How changes in a nanobody affect its predicted fit to a PqqD family protein

The target is a PqqD family protein from an unclassified Anderseniella, and the sequence shown may be one domain of it. PqqD itself is best known as a small peptide-binding protein in the making of the cofactor pyrroloquinoline quinone. The binder is a nanobody, a single antibody domain of 125 residues. Everything said here about structure and binding is computed, not measured at the bench.

Residue numbers run sequentially along each chain as shown, so the nanobody's do not follow an antibody numbering scheme.

Target sequence: MSQQNIKSDSILIRTSQLPAAELGPDDTVLLDAERGVYYGLEGPARQIWEKLGEETTLDDICNSLIKEYDVERAQCESDTRAFLGELIENGLVKVR

Starting nanobody, the first baseline: QVQLQESGGGLVQAGGSLRLSCAASGGTFSRLIFGWFRQAPGKEREFVAASVSDGSPTYYADSVRGRFTISRDNAKNTVYLEMNSLKPEDTAVYYCAAGDLPRGYVSPRLEFEFWGQGTQVTVSS

In silico complex, binder last:
Amino acid sequence: MSQQNIKSDSILIRTSQLPAAELGPDDTVLLDAERGVYYGLEGPARQIWEKLGEETTLDDICNSLIKEYDVERAQCESDTRAFLGELIENGLVKVR
Amino acid sequence: QVQLQESGGGLVQAGGSLRLSCAASGGTFSRLIFGWFRQAPGKEREFVAASVSDGSPTYYADSVRGRFTISRDNAKNTVYLEMNSLKPEDTAVYYCAAGDLPRGYVSPRLEFEFWGQGTQVTVSS
């Protein structure tokens, strides 16, 4: 499933319980040790990852982000869709 | 360009202890994530331990938890793997690996980009 197929109302949730290390107030690293990779979650990315702990949608994620960050809705949707696509491609998030 | 050099491998009897060292140069030590990996003949490389940053929790594979300890010495730009209660199944080439910590990137996926040549650990029964 590619990120270009994520609709604003698609149901999204995390599939992984990777170890997480907090580097600072808004910075987290997820360690995927068996694959020799890790994922940086800073600022909005960390908040997105936290919301994915329960079922959510792109629309709900962006509603939450624009309340906290000074970003245009279209840019928020574009960046979030790209980020979710990365997570889906790596098996960390699924579309229900 | 980060360069990593492992040392401290050798032959040790089961139940024994060994400390591996990984000297890092060519980067900013505090801005690197470090990991130890190992590869036995005929097997895929497997994760052993990771230190994400100074002061953060360390992580271990289940097979070594409680026996191995990863640590850093910032003054020497060196990462250690203290190995206790060694078993024959710990026999492998041990690799030190490092990668950059995230710095405001949108794309979250990073790899351990820098690798040492490896040091052999052999545990005899």

The site on the target combines strands and helices. One strand region, from Gly36 to Glu42, includes Tyr38 and Tyr39. Another, around Ala20, Ala21 and Val29, lies near the loop residues Pro19 and Leu23. Helical residues such as Ala45, Asp79, Phe83, Glu86 and Asn90 complete the surface, which is therefore largely greasy and aromatic, with acidic groups among the nonpolar ones.

In the starting model, the nanobody's third loop, CDR3, does most of the work. Its Pro108, Leu110 and Phe112 pair backbone to backbone with the target's Gly40, Tyr38 and Gly36. Arg109 hydrogen-bonds to Asn90. Outside CDR3, Ile33 rests on Tyr38, Val52 covers Ala21, Leu23 and Val29, Tyr59 bonds to the backbone of Ala20, and framework residues Phe37 and Phe47 touch Gly36 and Ala33. Each variant below is compared with the baseline, meaning the best design up to that point.

I wonder if you could help me understand the effect of Phe112 to Tyr, in CDR3, on how well the binder recognises the target.

Prediction: Recognition suffers. In the baseline, Phe112 packs against the target's Gly36 and Tyr38 and shares a backbone pairing with Gly36. The model of the variant is too uncertain to show what Tyr112 does instead. Tyrosine keeps the ring but adds a polar hydroxyl, which may be unwelcome in this nonpolar spot. The baseline stays as it is.

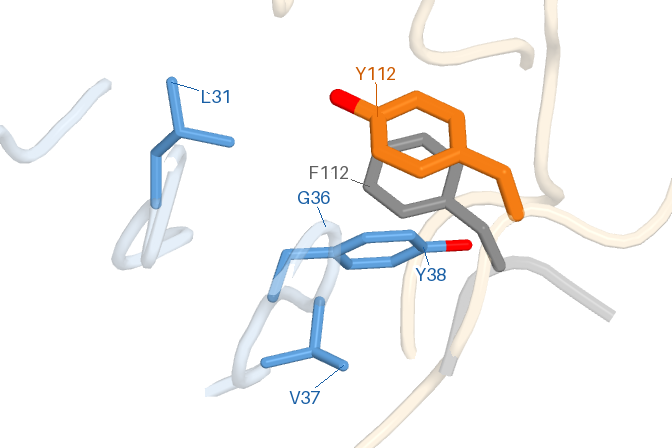
Close-up of Phe112 to Tyr, with the old side chain gray, the new one orange and the target's Leu31, Gly36, Val37 and Tyr38 blue. Dashes in these pictures mark polar contacts in a single prediction; the text counts only contacts that most of the models share.

What's the verdict on a double mutation in CDR3, Gly99 to Asp with Pro102 to Leu?

Prediction: Unfavourable, with weaker binding. Before the change, Gly99 makes only slight contact with the target's Tyr38, while Pro102 packs on Gly40. No reliable placement emerges for Asp99 or Leu102. The pair adds a negative charge at one position and a bulkier nonpolar side chain at the other, and either could be the problem; nothing here separates them. The baseline is unchanged.

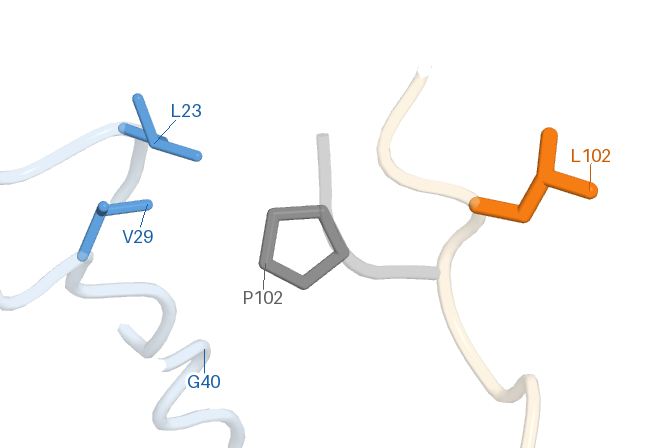
Close-up of Pro102 to Leu, the variant laid onto the earlier design's pose, with the target's Leu23, Val29 and Gly40.

So if I introduce Arg109 to Gly together with Phe112 to Ile, does binding go down?

Prediction: Yes, it drops. Arg109 starts out packed on the target's Val37 and Tyr39 and hydrogen-bonded to Asn90, though it also sits near Arg35, a like charge. Phe112 covers Gly36 and Tyr38. The new contacts cannot be read with confidence. Glycine has no side chain to replace arginine's reach, and isoleucine lacks an aromatic ring, so both losses may matter, in unknown shares. The baseline is kept.

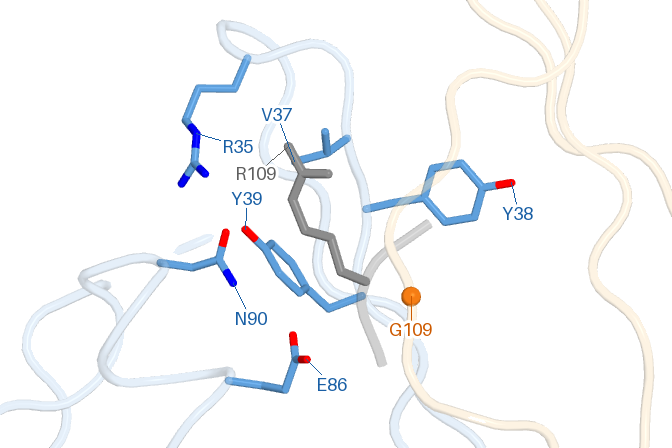
Close-up of Arg109 to Gly, the variant laid onto the earlier design's pose, with the target's Arg35, Val37, Tyr38, Tyr39, Glu86 and Asn90.

True or false: with Leu101 to Phe, the binder no longer binds the target as well as the baseline.

Prediction: True, it binds less well. Leu101, in CDR3, packs on the target's Leu23. Where Phe101 would go is not clear from the model. Both side chains are nonpolar, so size is the likelier issue: the larger ring may not fit where leucine does. The mutation is not carried forward.

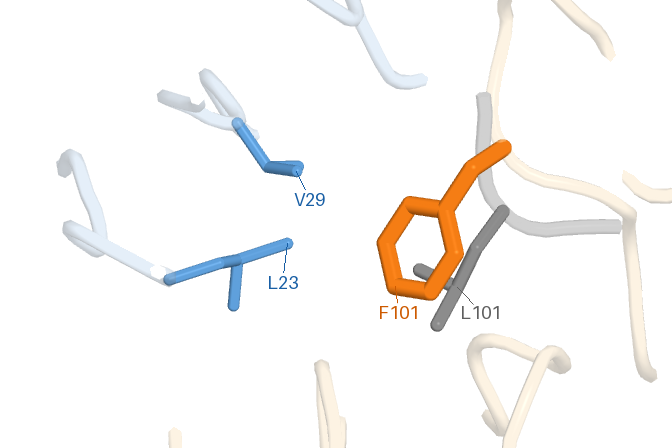
Close-up of Leu101 to Phe, with the target's Leu23 and Val29.

Could you help me see what Phe112 to Ile, made on its own, does to the binder's recognition of the target?

Prediction: Recognition suffers here too. The mutation removes the aromatic side chain that packs on the target's Gly36 and Tyr38, and the variant's own contacts remain unresolved. Isoleucine is nonpolar, so greasiness alone does not seem to be enough at this position. Along with the tyrosine result, this suggests that a plain, unsubstituted aromatic ring suits the spot. The baseline still has Phe112.

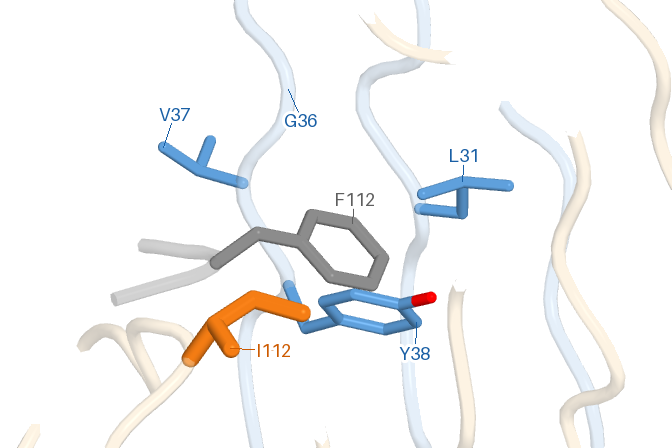
Close-up of Phe112 to Ile, with the target's Leu31, Gly36, Val37 and Tyr38.

And Leu110 to His, again in CDR3: what's the verdict?

Prediction: Favourable: binding improves. His110 keeps both of leucine's interactions with the target's Tyr38, the backbone pairing and the side-chain packing. Nearby, the binder's Pro102 now touches Tyr38 as well. A polar, aromatic histidine may suit the tyrosine better than leucine does, though the contacts change too little to prove it. His110 becomes part of the baseline.

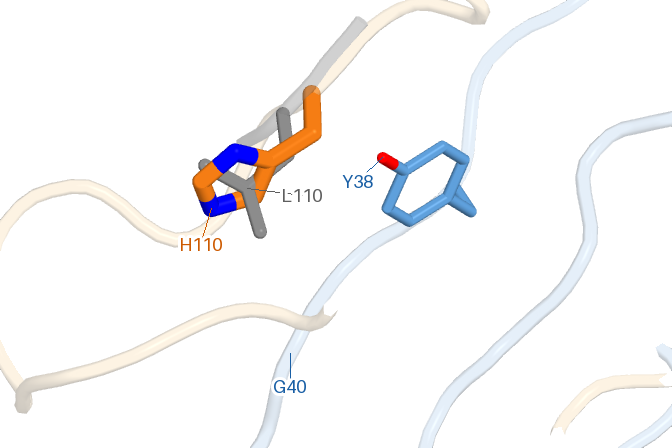
Close-up of Leu110 to His, with the target's Tyr38 and Gly40.

If I introduce Leu101 to Ile and Tyr105 to Trp together, does binding go down?

Prediction: No, it goes up. Tyr105 packs on the target's Pro44, Ala45 and Asp79; Trp105 keeps these and adds Ile48, Thr80 and Phe83. Ile101, by contrast, touches Leu23 only lightly where leucine packed on it. Tryptophan's larger aromatic surface is a plausible source of the gain, but the two mutations are not tested apart. Val106 also reaches Asp79, and Arg109 reaches Glu86. Both mutations enter the baseline.

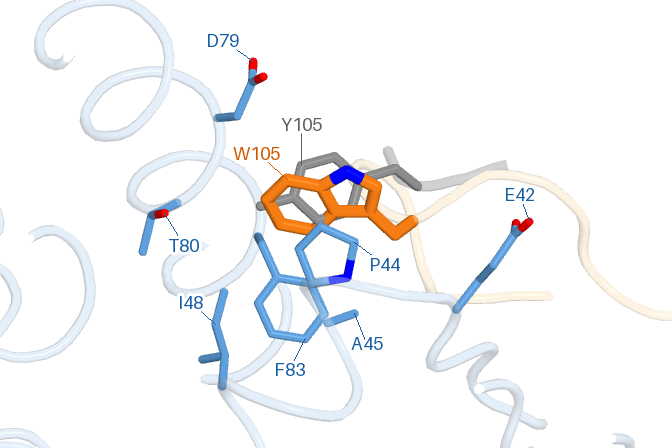
Close-up of Tyr105 to Trp, with the target's Glu42, Pro44, Ala45, Ile48, Asp79, Thr80 and Phe83.

True or false: once Pro108 becomes Arg, the binder no longer matches the baseline against this target.

Prediction: True, and the expected loss is large. Pro108 packs on the target's Tyr39, Phe83 and Glu86, and its backbone pairs with Gly40. The model gives no dependable position for Arg108. A long, charged side chain probably sits poorly where a compact nonpolar one lay against Phe83, even with the acidic Glu86 close by. Proline stays in the baseline.

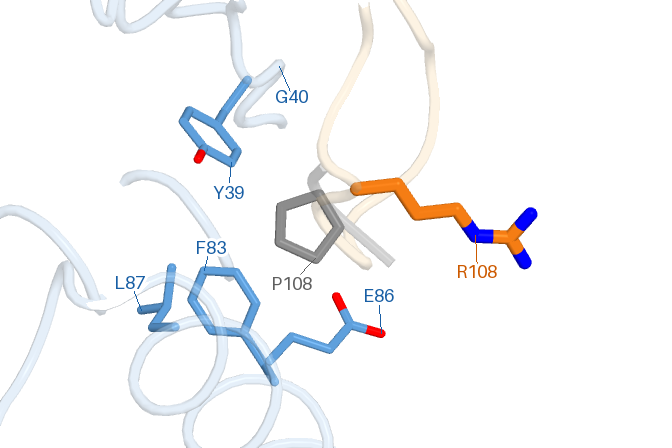
Close-up of Pro108 to Arg, with the target's Tyr39, Gly40, Phe83, Glu86 and Leu87.

I'd also like to understand how Pro108 to Ile affects recognition of the target.

Prediction: Recognition suffers, although the local contacts look good. Ile108 keeps proline's packing and its pairing with Gly40, then adds packing on Leu87 and a hydrogen bond from its backbone to Glu86. Elsewhere, Val106 lets go of Asp79, and Arg109 trades its packing on Glu86 for packing on Asn90. The contacts at position 108 do not explain the drop; the shifts in its neighbours may contribute. The baseline keeps Pro108.

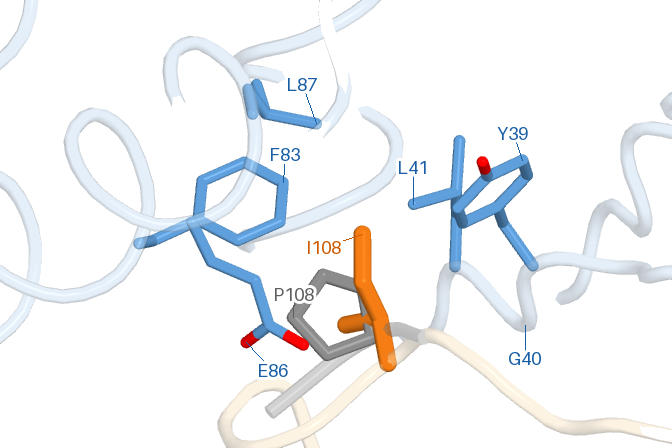
Close-up of Pro108 to Ile, with the target's Tyr39, Gly40, Leu41, Phe83, Glu86 and Leu87.

What's the verdict on Val52 to Ile, in CDR2, combined with Pro108 to Arg?

Prediction: Unfavourable, with much weaker binding. Val52 packs on the target's Ala21 and Val29, while Pro108 fills its place by Tyr39, Phe83 and Glu86. Neither replacement can be placed reliably. Arg108 alone already brings a large predicted loss, so it probably accounts for much of this one. Ile52 does not rescue it, and its own effect stays unknown. Neither mutation is adopted.

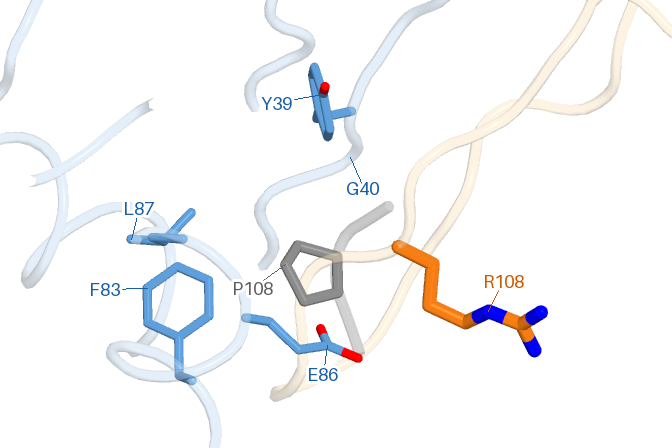
Close-up of Pro108 to Arg in the double variant, with the target's Tyr39, Gly40, Phe83, Glu86 and Leu87.

So if Arg109 becomes Glu, does binding go down?

Prediction: Yes, it drops a long way. Glu109 gains a salt bridge with the target's Arg35 and a hydrogen bond to Tyr39, and still packs on Val37 and Tyr39. It loses arginine's hydrogen bond to Asn90 and its packing on Glu86, and the neighbouring Pro108 loses its backbone pairing with Gly40. Placing a negative charge near the acidic Glu86 may be part of the cost, one the new salt bridge does not repay. Arg109 remains.

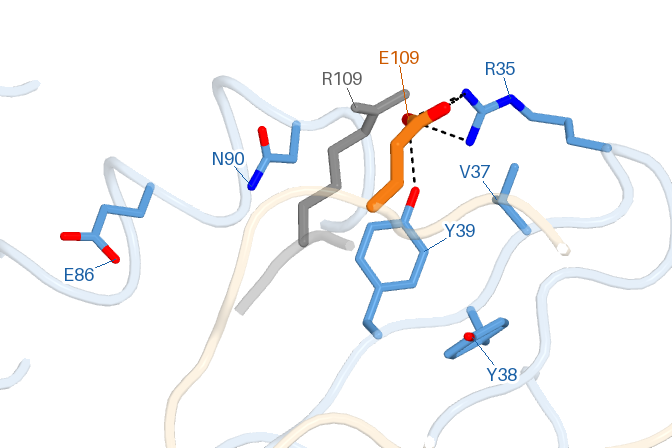
Close-up of Arg109 to Glu, with the target's Arg35, Val37, Tyr38, Tyr39, Glu86 and Asn90.

True or false: with Arg103 to Trp and Phe112 to Tyr, the binder falls behind the baseline.

Prediction: True, it binds less well. Trp103 packs on the target's Glu42, which Arg103 only grazes. Tyr112 keeps the backbone pairing and packing at Gly36 but gives up phenylalanine's contacts with Leu31 and Tyr38. That lost nonpolar contact may outweigh the gain at Glu42, but the pair cannot be divided with certainty. The baseline holds.

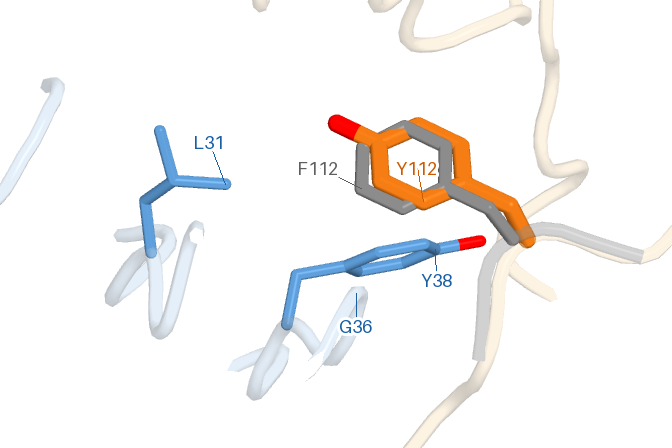
Close-up of Phe112 to Tyr in the double variant, with the target's Leu31, Gly36 and Tyr38.

What does Arg103 to Tyr do to the way the binder recognises the target?

Prediction: Recognition suffers. Tyr103 only brushes the target's Glu42, just as arginine does, so direct contact hardly changes. What the mutation removes is a positive charge near an acidic residue, which may be the reason. The binder's Arg109 also loses its packing on Glu86. Arg103 stays in the baseline.

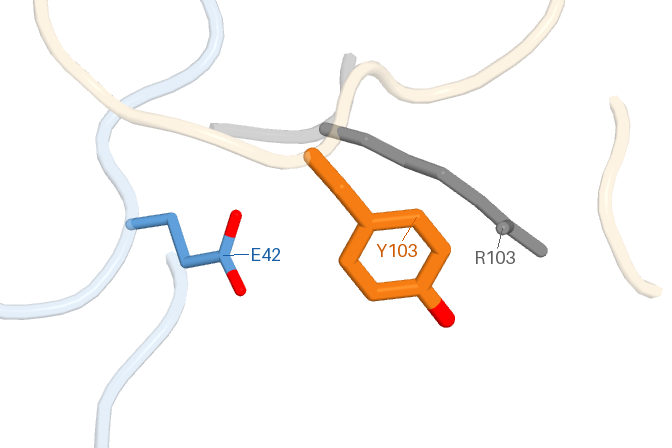
Close-up of Arg103 to Tyr, with the target's Glu42.

And the verdict on Arg109 to Val?

Prediction: Unfavourable, with far weaker binding. Val109 still packs on the target's Val37 and Tyr39, but the hydrogen bond to Asn90 and the packing on Glu86 are gone. Valine is short and uncharged, so it probably cannot replace what arginine does at the far end of its side chain. The baseline is unchanged.

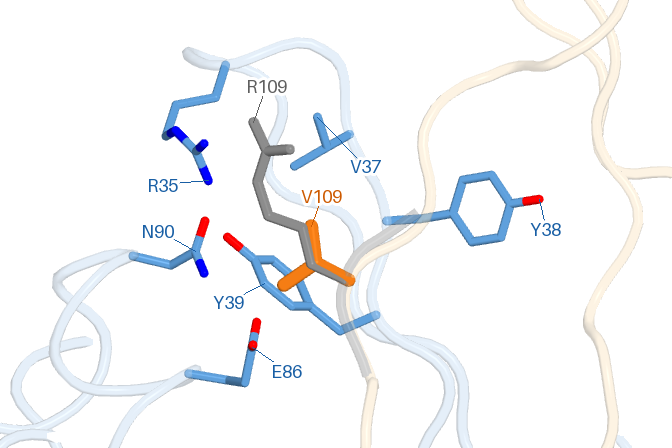
Close-up of Arg109 to Val, with the target's Arg35, Val37, Tyr38, Tyr39, Glu86 and Asn90.

Does binding go down if I introduce Pro102 to Met and Ser107 to His together?

Prediction: No, it goes up, and by a large margin. Pro102 packs on the target's Tyr38 and Gly40; Met102 gives up Tyr38, keeps Gly40 and adds Asp27 and Glu42. His107 touches Ala82 and Glu86 lightly, where serine grazes Glu86 alone. Arg103 gains a backbone hydrogen bond to Glu42, while Trp105 loses its contact with Thr80. Methionine's longer nonpolar side chain may help by covering more surface, but the two mutations are never separated. Both join the baseline.

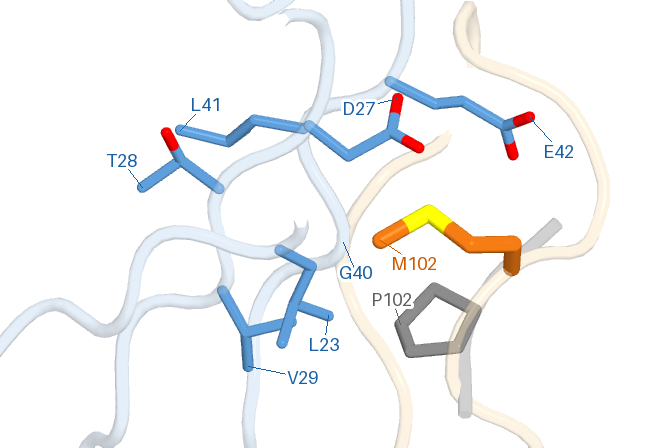
Close-up of Pro102 to Met, with the target's Leu23, Asp27, Thr28, Val29, Gly40, Leu41 and Glu42.

True or false: with Pro108 to Gly, the binder no longer binds the target as well as the baseline.

Prediction: True, it binds far less well. Pro108 now packs on the target's Tyr39, Leu41, Phe83 and Glu86, besides pairing with Gly40. Gly108 has no side chain to cover those residues, a likely reason for the loss, although its actual placement is uncertain. Proline is retained.

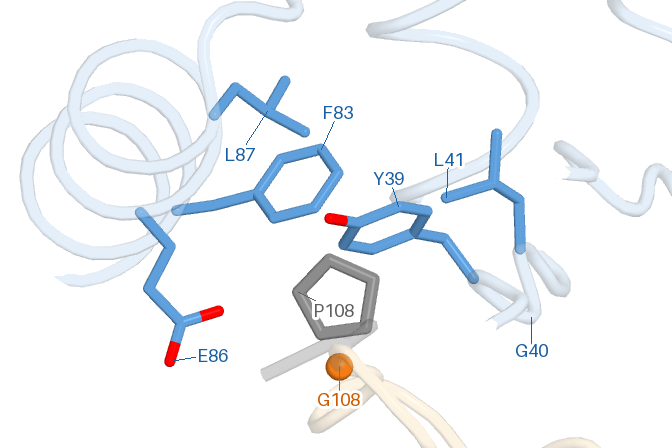
Close-up of Pro108 to Gly, with the target's Tyr39, Gly40, Leu41, Phe83, Glu86 and Leu87.

Which design stands as the overall best? It is the baseline that carries Leu101 to Ile, Pro102 to Met, Tyr105 to Trp, Ser107 to His and Leu110 to His. It is predicted to bind far better than the starting nanobody, and its modelled interface is confident.

Final nanobody: QVQLQESGGGLVQAGGSLRLSCAASGGTFSRLIFGWFRQAPGKEREFVAASVSDGSPTYYADSVRGRFTISRDNAKNTVYLEMNSLKPEDTAVYYCAAGDIMRGWVHPRHEFEFWGQGTQVTVSS

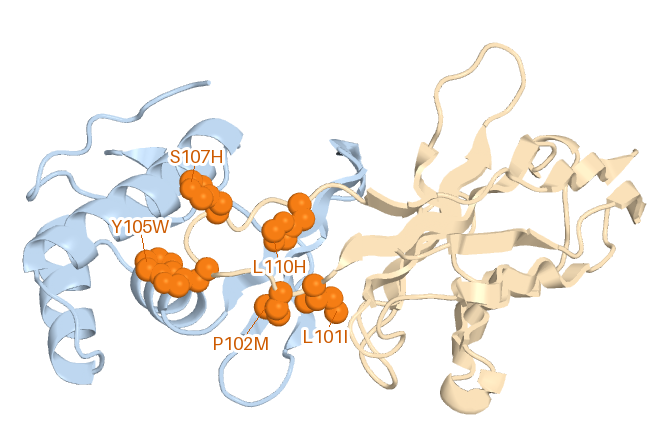
The whole final complex, with the target pale blue, the binder pale orange and the side chains that differ from the start shown as orange spheres.

What, then, does this target want from a binder? The predictions favor a CDR3 that lies along the strand from Gly36 to Glu42 and also reaches the helices. Position 112 wants phenylalanine: tyrosine and isoleucine each lose ground when tried alone. Position 108 wants proline, since arginine, isoleucine and glycine all do worse, and isoleucine does so despite good local contacts. Position 109 wants a long, positively charged side chain that can reach Asn90 and Glu86; glutamate and valine both cost a great deal, and glycine fails alongside another mutation.

Position 103 also favors arginine near Glu42, though the tryptophan result is clouded by its partner. At position 110, histidine over Tyr38 is preferred to leucine. A broad aromatic side chain at 105, set among Pro44, Ala45, Ile48, Asp79 and Phe83, looks promising, as does methionine at 102, but each arrived with a second mutation and shares the credit. At 101, phenylalanine is disfavored, while isoleucine is at least tolerated in company. The changes to avoid are those that take away the ring at 112, the proline at 108 or the positive charge at 109, even when a new contact appears in exchange.